The target was bacterial uroporphyrin-III C-methyltransferase.

Target sequence: MKIRLKRAYDAPQDDDGFRILVDRLWPRGVARDSARIDLWLKEIAPGDELRKWFAHEPAKWTEFRDRYFQELGDNPDAVGQLMMHVRRGLVTLVYGAKDREHNNAVALKEYLEKYLYCQMDN

Starting minibinder sequence: DKEDEEFLKKIFEDLGLKNKELFEFLKKAMKEEKEKLKEIGFDVFYFMVKTALPKAKDREEAKKYALEFIEKYGNEEIPGYEKFKQEIKSQ

Computed backbone of the complex, before any changes:
């Protein structure tokens, strides 16, 4: 498995592989030149309504994840684009949220892992 | 091949897929003789079809073209090849 998670505010490292920002908005205070983002995939981010409803409330995590999974299932274009990078090598999903355990990148990684393993069993 | 490109375009249209970078990747993978890149292309294609096919407006046409793609550009040595075919047929 070749998917890592890293906050946008953590320093990029040479071994991060292909760095994909998965937020809709560019993180405040992160300089574009120093962020080393290889792809800003805004289309993969949670929709505005879901993001605002979640508002980083840990109590809402299970419902947020389930609803985000539904959005991802409705967005094969963006997920397909992400998978082509993940299948090629190491990808680091970059996110802005403070909560390292309950955020969109964590949910996205879980979603991809389910599909990758299911496709490989044959 | 221009016929292969038109074929892939039709699949994208029927499945409602619009991502140009994804299209160009799959187009390249269809031409690739290296087994690893061909396998990656098939994994991505299968995911796309599995996810998008239930929501296609012309589901039977999309299913037909997806099966033709798999049979034309895949082979039994690709992991999951037969499973992919059967799952698409059953949708």
């Amino acid at each position: 498995m070749k998917i890592r998670l890293k906050r946008a505010y953590d320093a990029p490292q040479d071994d991060d592989g292909f760095r994909i920002l998965v937020d809709r908005l560019w993180p405040r205070g992160v300089a574009r030149d120093s962020a080393r983002i290889d792809l800003w995939l805004k289309e993969i981010a949670p929709g505005d309504e879901l993001r605002k409803w979640f508002a980083h409330e840990p109590a809402k995590w299970t419902e947020f994840r389930d609803r985000y999974f539904q959005e991802l299932g409705d967005n094969p274009d963006a997920v397909g684009q992400l998978m082509m990078h993940v299948r090629r090598g190491l990808v680091t999903l970059v996110y802005g949220a403070k909560d390292r355990e309950h955020n969109n990148a964590v949910a996205l990684k879980e979603y991809l892992e389910k599909y990758l393993y299911c496709q490989m069993d044959n | 091949d221009k016929e292969d490109e038109e074929f892939l375009k039709k699949i994208f249209e029927d499945l409602g897929l619009k991502n140009k970078e994804l299209f160009e990747f799959l187009k390249k993978a269809m031409k690739e003789e290296k087994e690893k890149l061909k396998e990656i292309g098939f994994d991505v294609f299968y995911f796309m079809v599995k996810t998008a096919l239930p929501k296609a407006k012309d589901r039977e046409e999309a299913k037909k073209y997806a099966l033709e793609f798999i049979e034309k550009y895949g082979n039994e040595e690709i992991p999951g090849y037969e499973k992919f075919k059967q799952e698409i047929k059953s949708q």

All structures and effects on binding described here are informed guesses from a prediction model, and none was measured.

The starting design was the initial reference, the running best on which each variant was built. F25K+I40Q replaced binder Phe25, which lay against target Met84 and Arg88, and binder Ile40, which touched target Arg87 and Arg88. The variant ranked far worse and had no reliable pose. Both swaps removed hydrophobic surface, and the lysine may also have been repelled by the arginines.

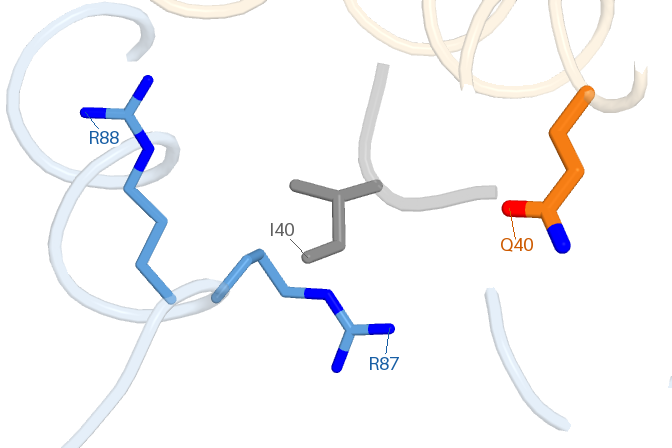
I40Q is overlaid on the earlier pose near target Arg87 and Arg88, with the old side chain gray, the new one orange and target residues blue. Only one of the repeated predictions is pictured each time, with dashes for its possible hydrogen bonds; the description keeps to bonds found in a majority of the models.

In L22V+F47E, the binder's Leu22 had rested on target Gly80, and its Phe47 on target Val79, Gly80, Met83 and Tyr115. This pair outperformed the reference in silico and replaced it. Val22 touched target Gly80 and Gln81, while Glu47 met Met83 and Leu116. Binder Val44 and Met48 also reached target Gly80 and Pro76, respectively. The shorter valine may have let the helices approach more closely, although the swaps' contributions could not be separated here.

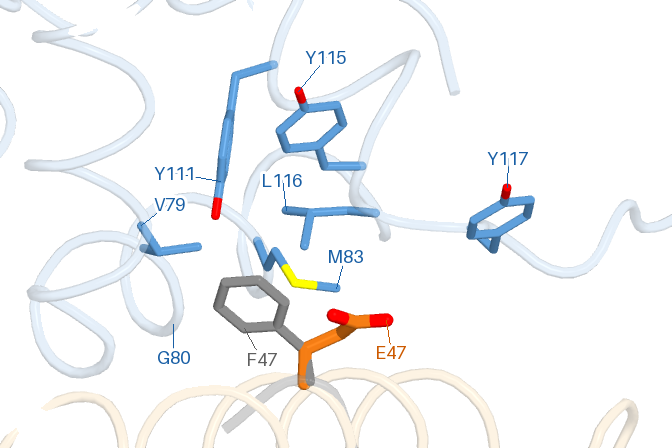
F47E is shown with target Val79, Gly80, Met83, Tyr115 and Leu116.

D43E+T51S altered binder helix 3, where Asp43 formed a salt bridge with target Arg87 and Thr51 grazed target Gly73 and Pro76. The variant came out ahead in the prediction and became the reference. Glu43 kept the salt bridge, and Ser51 hydrogen-bonded to the backbone of target Gly73 while resting against Pro76. Glutamate's longer reach or serine's less hindered hydroxyl could explain the gain.

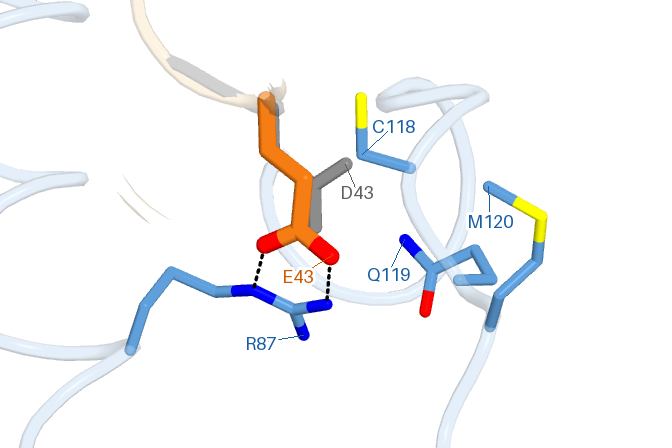
D43E is shown with target Arg87, Gln119 and Met120.

L17V shortened a binder loop residue that leaned on target Pro76. It underperformed by a wide margin in silico, and the model could not place the binder with confidence. Valine branches close to the backbone, so it may have fallen short of the proline ring or distorted the loop.

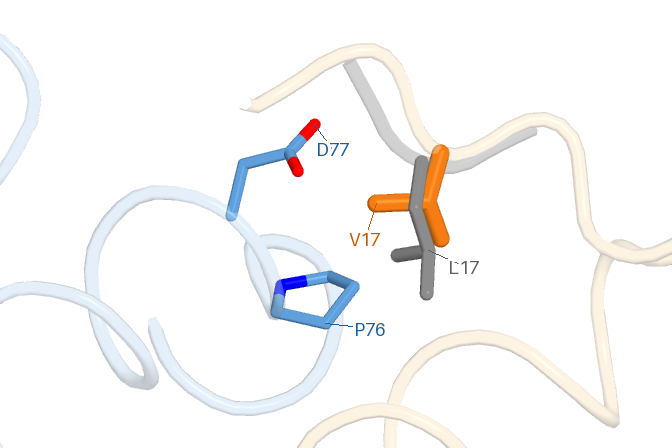
L17V is overlaid on the earlier pose beside target Pro76 and Asp77.

K36D reversed the charge of binder Lys36, which only brushed target Arg87. The ranking was essentially unchanged, and the reference was kept. Asp36 made no lasting contact with the target, probably lying too far out to pair with the arginine.

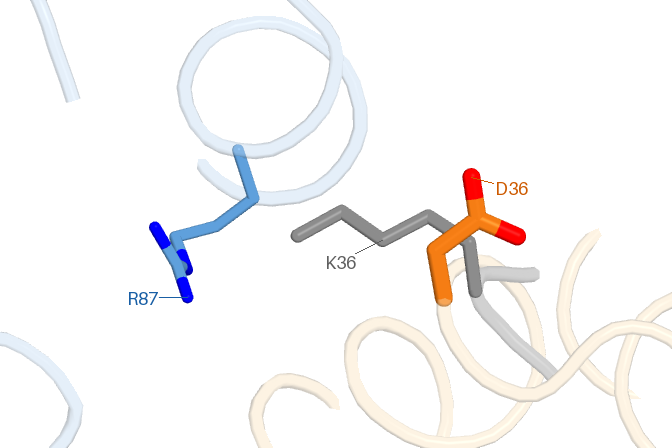
K36D is shown with target Arg87.

K50F put an aromatic ring in place of binder Lys50, which had no persistent target contact. The variant fell far behind in the prediction. Phe50 only skimmed target Gln119, while binder Val44 lost target Gly80 and Met83, and binder Glu47 left Met83 and formed a salt bridge with Arg87. The ring seemed to shift helix 3 off its hydrophobic footing while burying little in return.

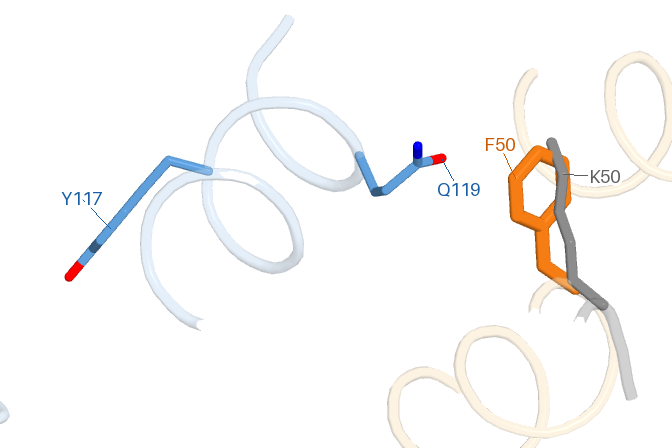
K50F is shown with target Tyr117 and Gln119.

E47F restored the original residue at binder position 47, where glutamate had been touching target Met83, Leu116 and Tyr117. It ranked better and was carried forward as the reference. Phe47 lay against target Pro76, Val79, Met83 and Leu116, a nonpolar patch that presumably suited a ring better than a carboxylate, which is costly to strip of water. This suggested that the earlier gain from L22V+F47E had come from the valine.

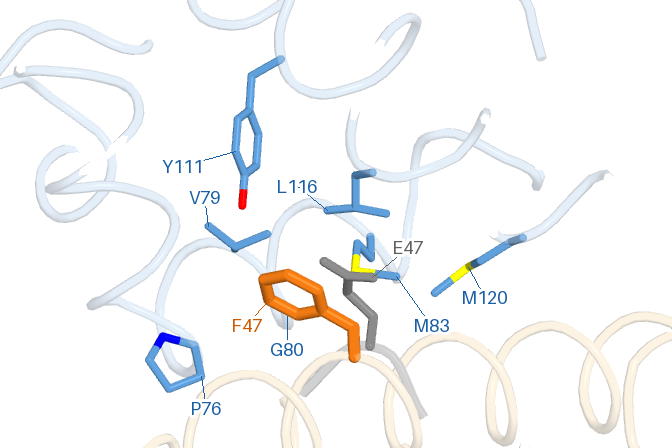
E47F is shown with target Pro76, Val79, Met83 and Leu116.

E21I+E43H removed two binder acids: Glu21, which touched target Gln81, and Glu43, which contacted target Met120 and formed the salt bridge with Arg87. In silico, the pair underperformed heavily. Ile21 touched target Gln81 and Met84, but His43 retained only Met120. Loss of the charge pair was a plausible cause, though the isoleucine may have contributed.

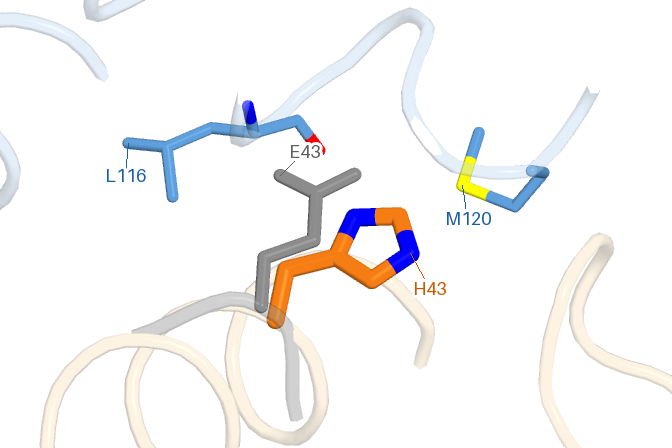
E43H is shown with target Leu116 and Met120, with the old binder overlaid on the new pose.

L17M+V22H changed binder Leu17, on target Pro76, and binder Val22, which sat against target Gly80, Gln81 and Met84. The result ranked far below the reference, with no dependable binding arrangement. A bulky, polar histidine may not have fitted so close to the target helix, and a flexible methionine may have anchored the loop less well than leucine.

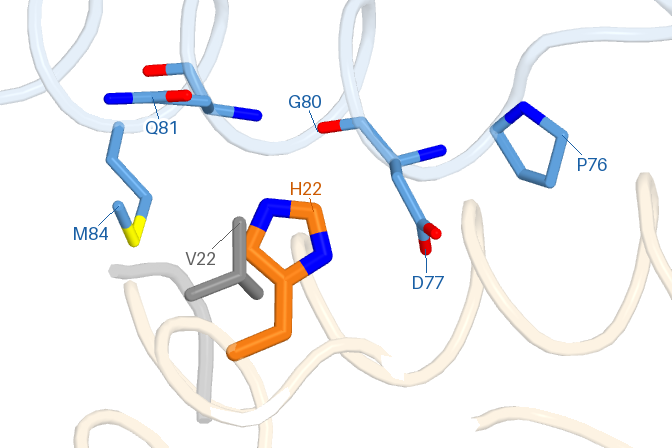
V22H is shown with target Gly80, Gln81 and Met84.

F25M exchanged the binder ring that rested on target Met84 for a flexible chain. This variant came out behind in the prediction. Met25 still touched target Met84, but binder Val22 lost both Gly80 and Met84. The rigid ring may have held the neighboring valine in place, besides offering a favorable face to the target's methionine sulfur.

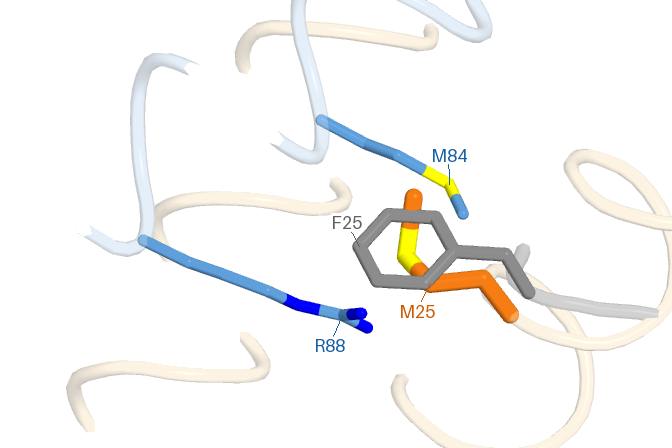
F25M is shown with target Met84 and Arg88.

L17V+E43D shortened both binder Leu17, which contacted target Pro76, and binder Glu43, which contacted target Arg87 and Met120. It ranked much worse and yielded no trustworthy pose. L17V alone had done the same on an earlier reference, so the aspartate was not needed to explain the result.

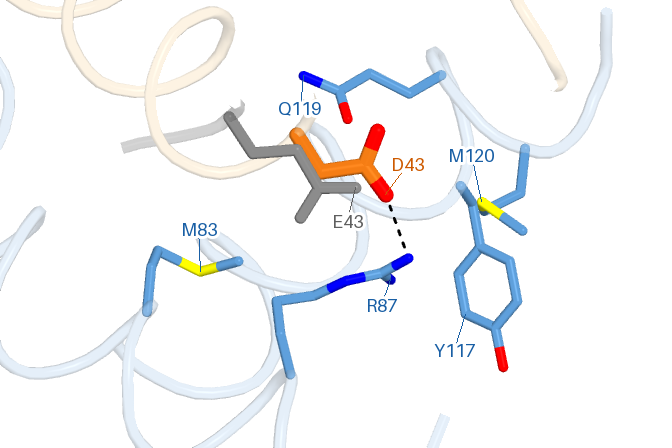
E43D is shown with target Met83, Arg87 and Met120.

K18Y+E43D paired the same shortening of the binder's Arg87 partner with a swap at binder Lys18, whose backbone hydrogen-bonded to target Asp77. The prediction put this variant far behind. Tyr18 kept that bond and added packing against Asp77, while Asp43 kept the salt bridge but lost target Met120. Binder Ser51 also lost its bond to target Gly73, and binder Phe47 left target Leu116. The shorter acid may have pulled helix 3 out of position, or the loss of a positive charge near Asp77 may have mattered.

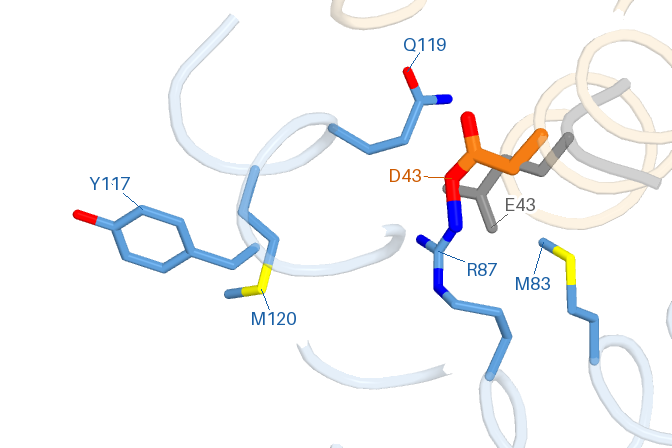
E43D is shown with target Arg87, Gln119 and Met120.

V22L returned the starting leucine to the binder site facing target Gly80, Gln81 and Met84. The swap underperformed sharply in silico. Leu22 touched only Gly80, binder Met48 lost target Pro76 and Gly80, and the bond from binder Ser51 to target Gly73 disappeared. The extra carbon apparently wedged the helices apart, supporting valine as the source of the earlier gain.

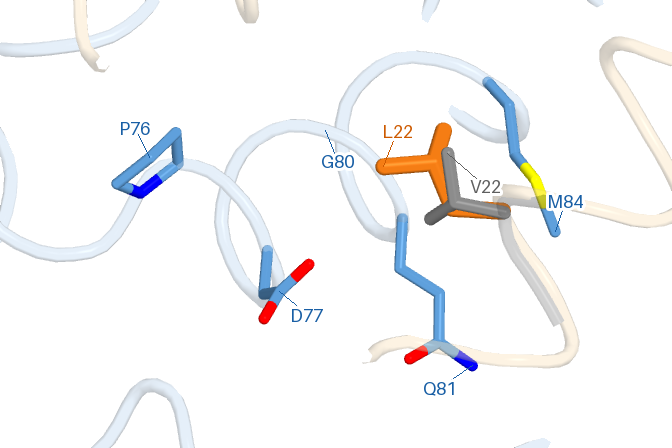
V22L is shown with target Gly80, Gln81 and Met84.

I40V+M48F trimmed binder Ile40, which lay against target Arg87 and Arg88, and enlarged binder Met48, which covered target Pro76 and Gly80. The variant ranked far worse, and its placement on the target was uncertain. A rigid ring may have crowded the shallow surface at Gly80, or valine may have covered too little of the arginines' nonpolar stems.

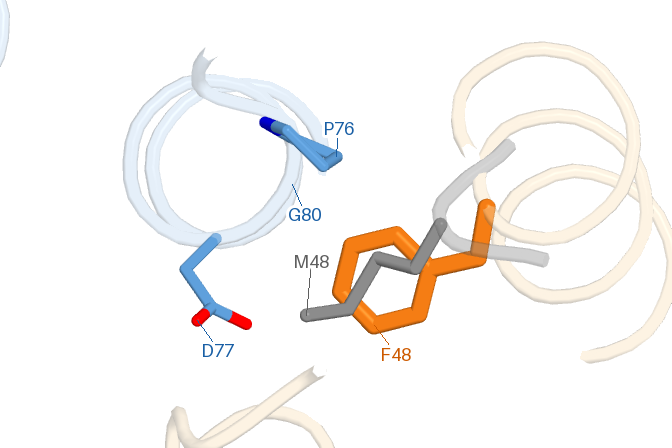
M48F is shown with target Pro76, Asp77 and Gly80.

In L37S+F47V, binder Leu37 had made only glancing contact with target Arg88, whereas binder Phe47 covered target Pro76, Val79, Met83 and Leu116. The combination came out behind in the prediction. Ser37 had no stable target contact, and Val47 reached only target Met83 and Tyr115. Valine probably underfilled the patch, although losing Leu37 could also have loosened the binder's own packing.

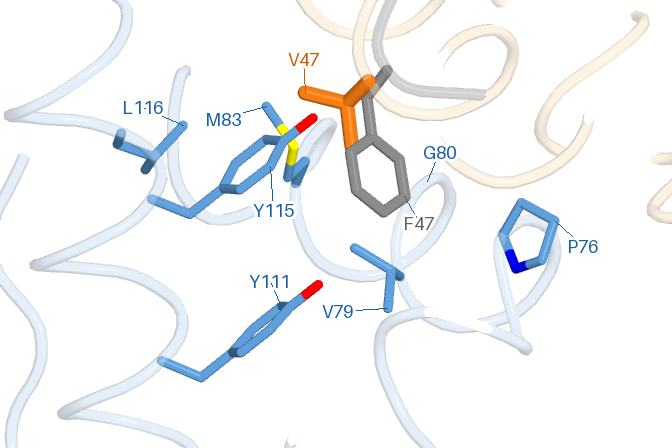
F47V is shown with target Pro76, Val79, Met83, Tyr115 and Leu116.

N19W+K55P replaced binder Asn19, which hydrogen-bonded to target Asp77 and Gln81, and binder Lys55, which formed a salt bridge with target Asp74. It underperformed severely in silico, with no well-defined pose. Tryptophan was unlikely to reproduce the compact hydrogen-bond network, and proline removed the charge and may have disrupted helix 3.

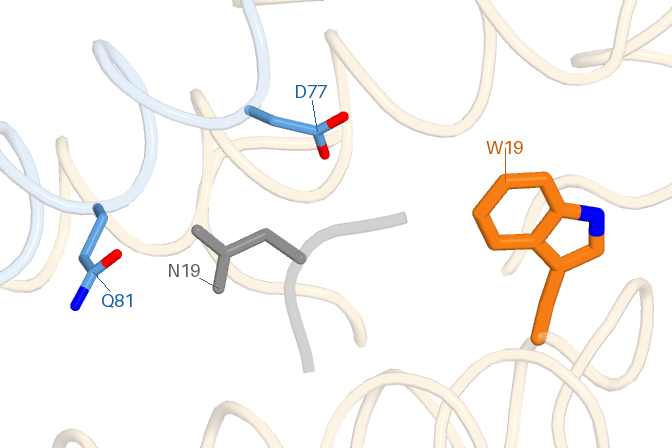
N19W is overlaid on the earlier pose beside target Asp77 and Gln81.

The best design overall was the reference established by E47F. It differed from the start by L22V+D43E+T51S, ranked far better, and had a confidently predicted interface.

Final sequence: DKEDEEFLKKIFEDLGLKNKEVFEFLKKAMKEEKEKLKEIGFEVFYFMVKSALPKAKDREEAKKYALEFIEKYGNEEIPGYEKFKQEIKSQ

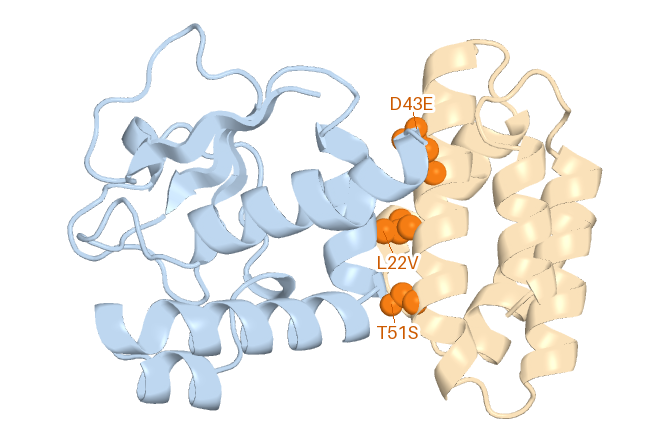
The final complex is shown with the target pale blue, the binder pale orange and the side chains that differ from the start as orange spheres.

The predictions favored a close hydrophobic fit along the target helix running through Pro76, Gly80, Met83 and Met84. On the binder, single swaps supported leucine at 17 against target Pro76, a compact valine at 22 over Gly80, and phenylalanines at 25, on Met84, and at 47, on the patch around Val79, Met83 and Leu116. Binder Ile40, Val44 and Met48 completed this surface, though none was tested alone.

Around it, the favored design placed polar groups opposite matching partners: the binder's Lys18 backbone and Asn19 at target Asp77, Asn19 also at Gln81, Glu43 at Arg87, Ser51 at the Gly73 backbone, and Lys55 at Asp74. Evidence for these came only from contacts and paired swaps. The predictions argued against extra bulk over target Gly80, a shorter side chain at binder position 17, a charged or small residue at 47, and an aromatic ring at 50, while reversing the charge at peripheral position 36 made little difference.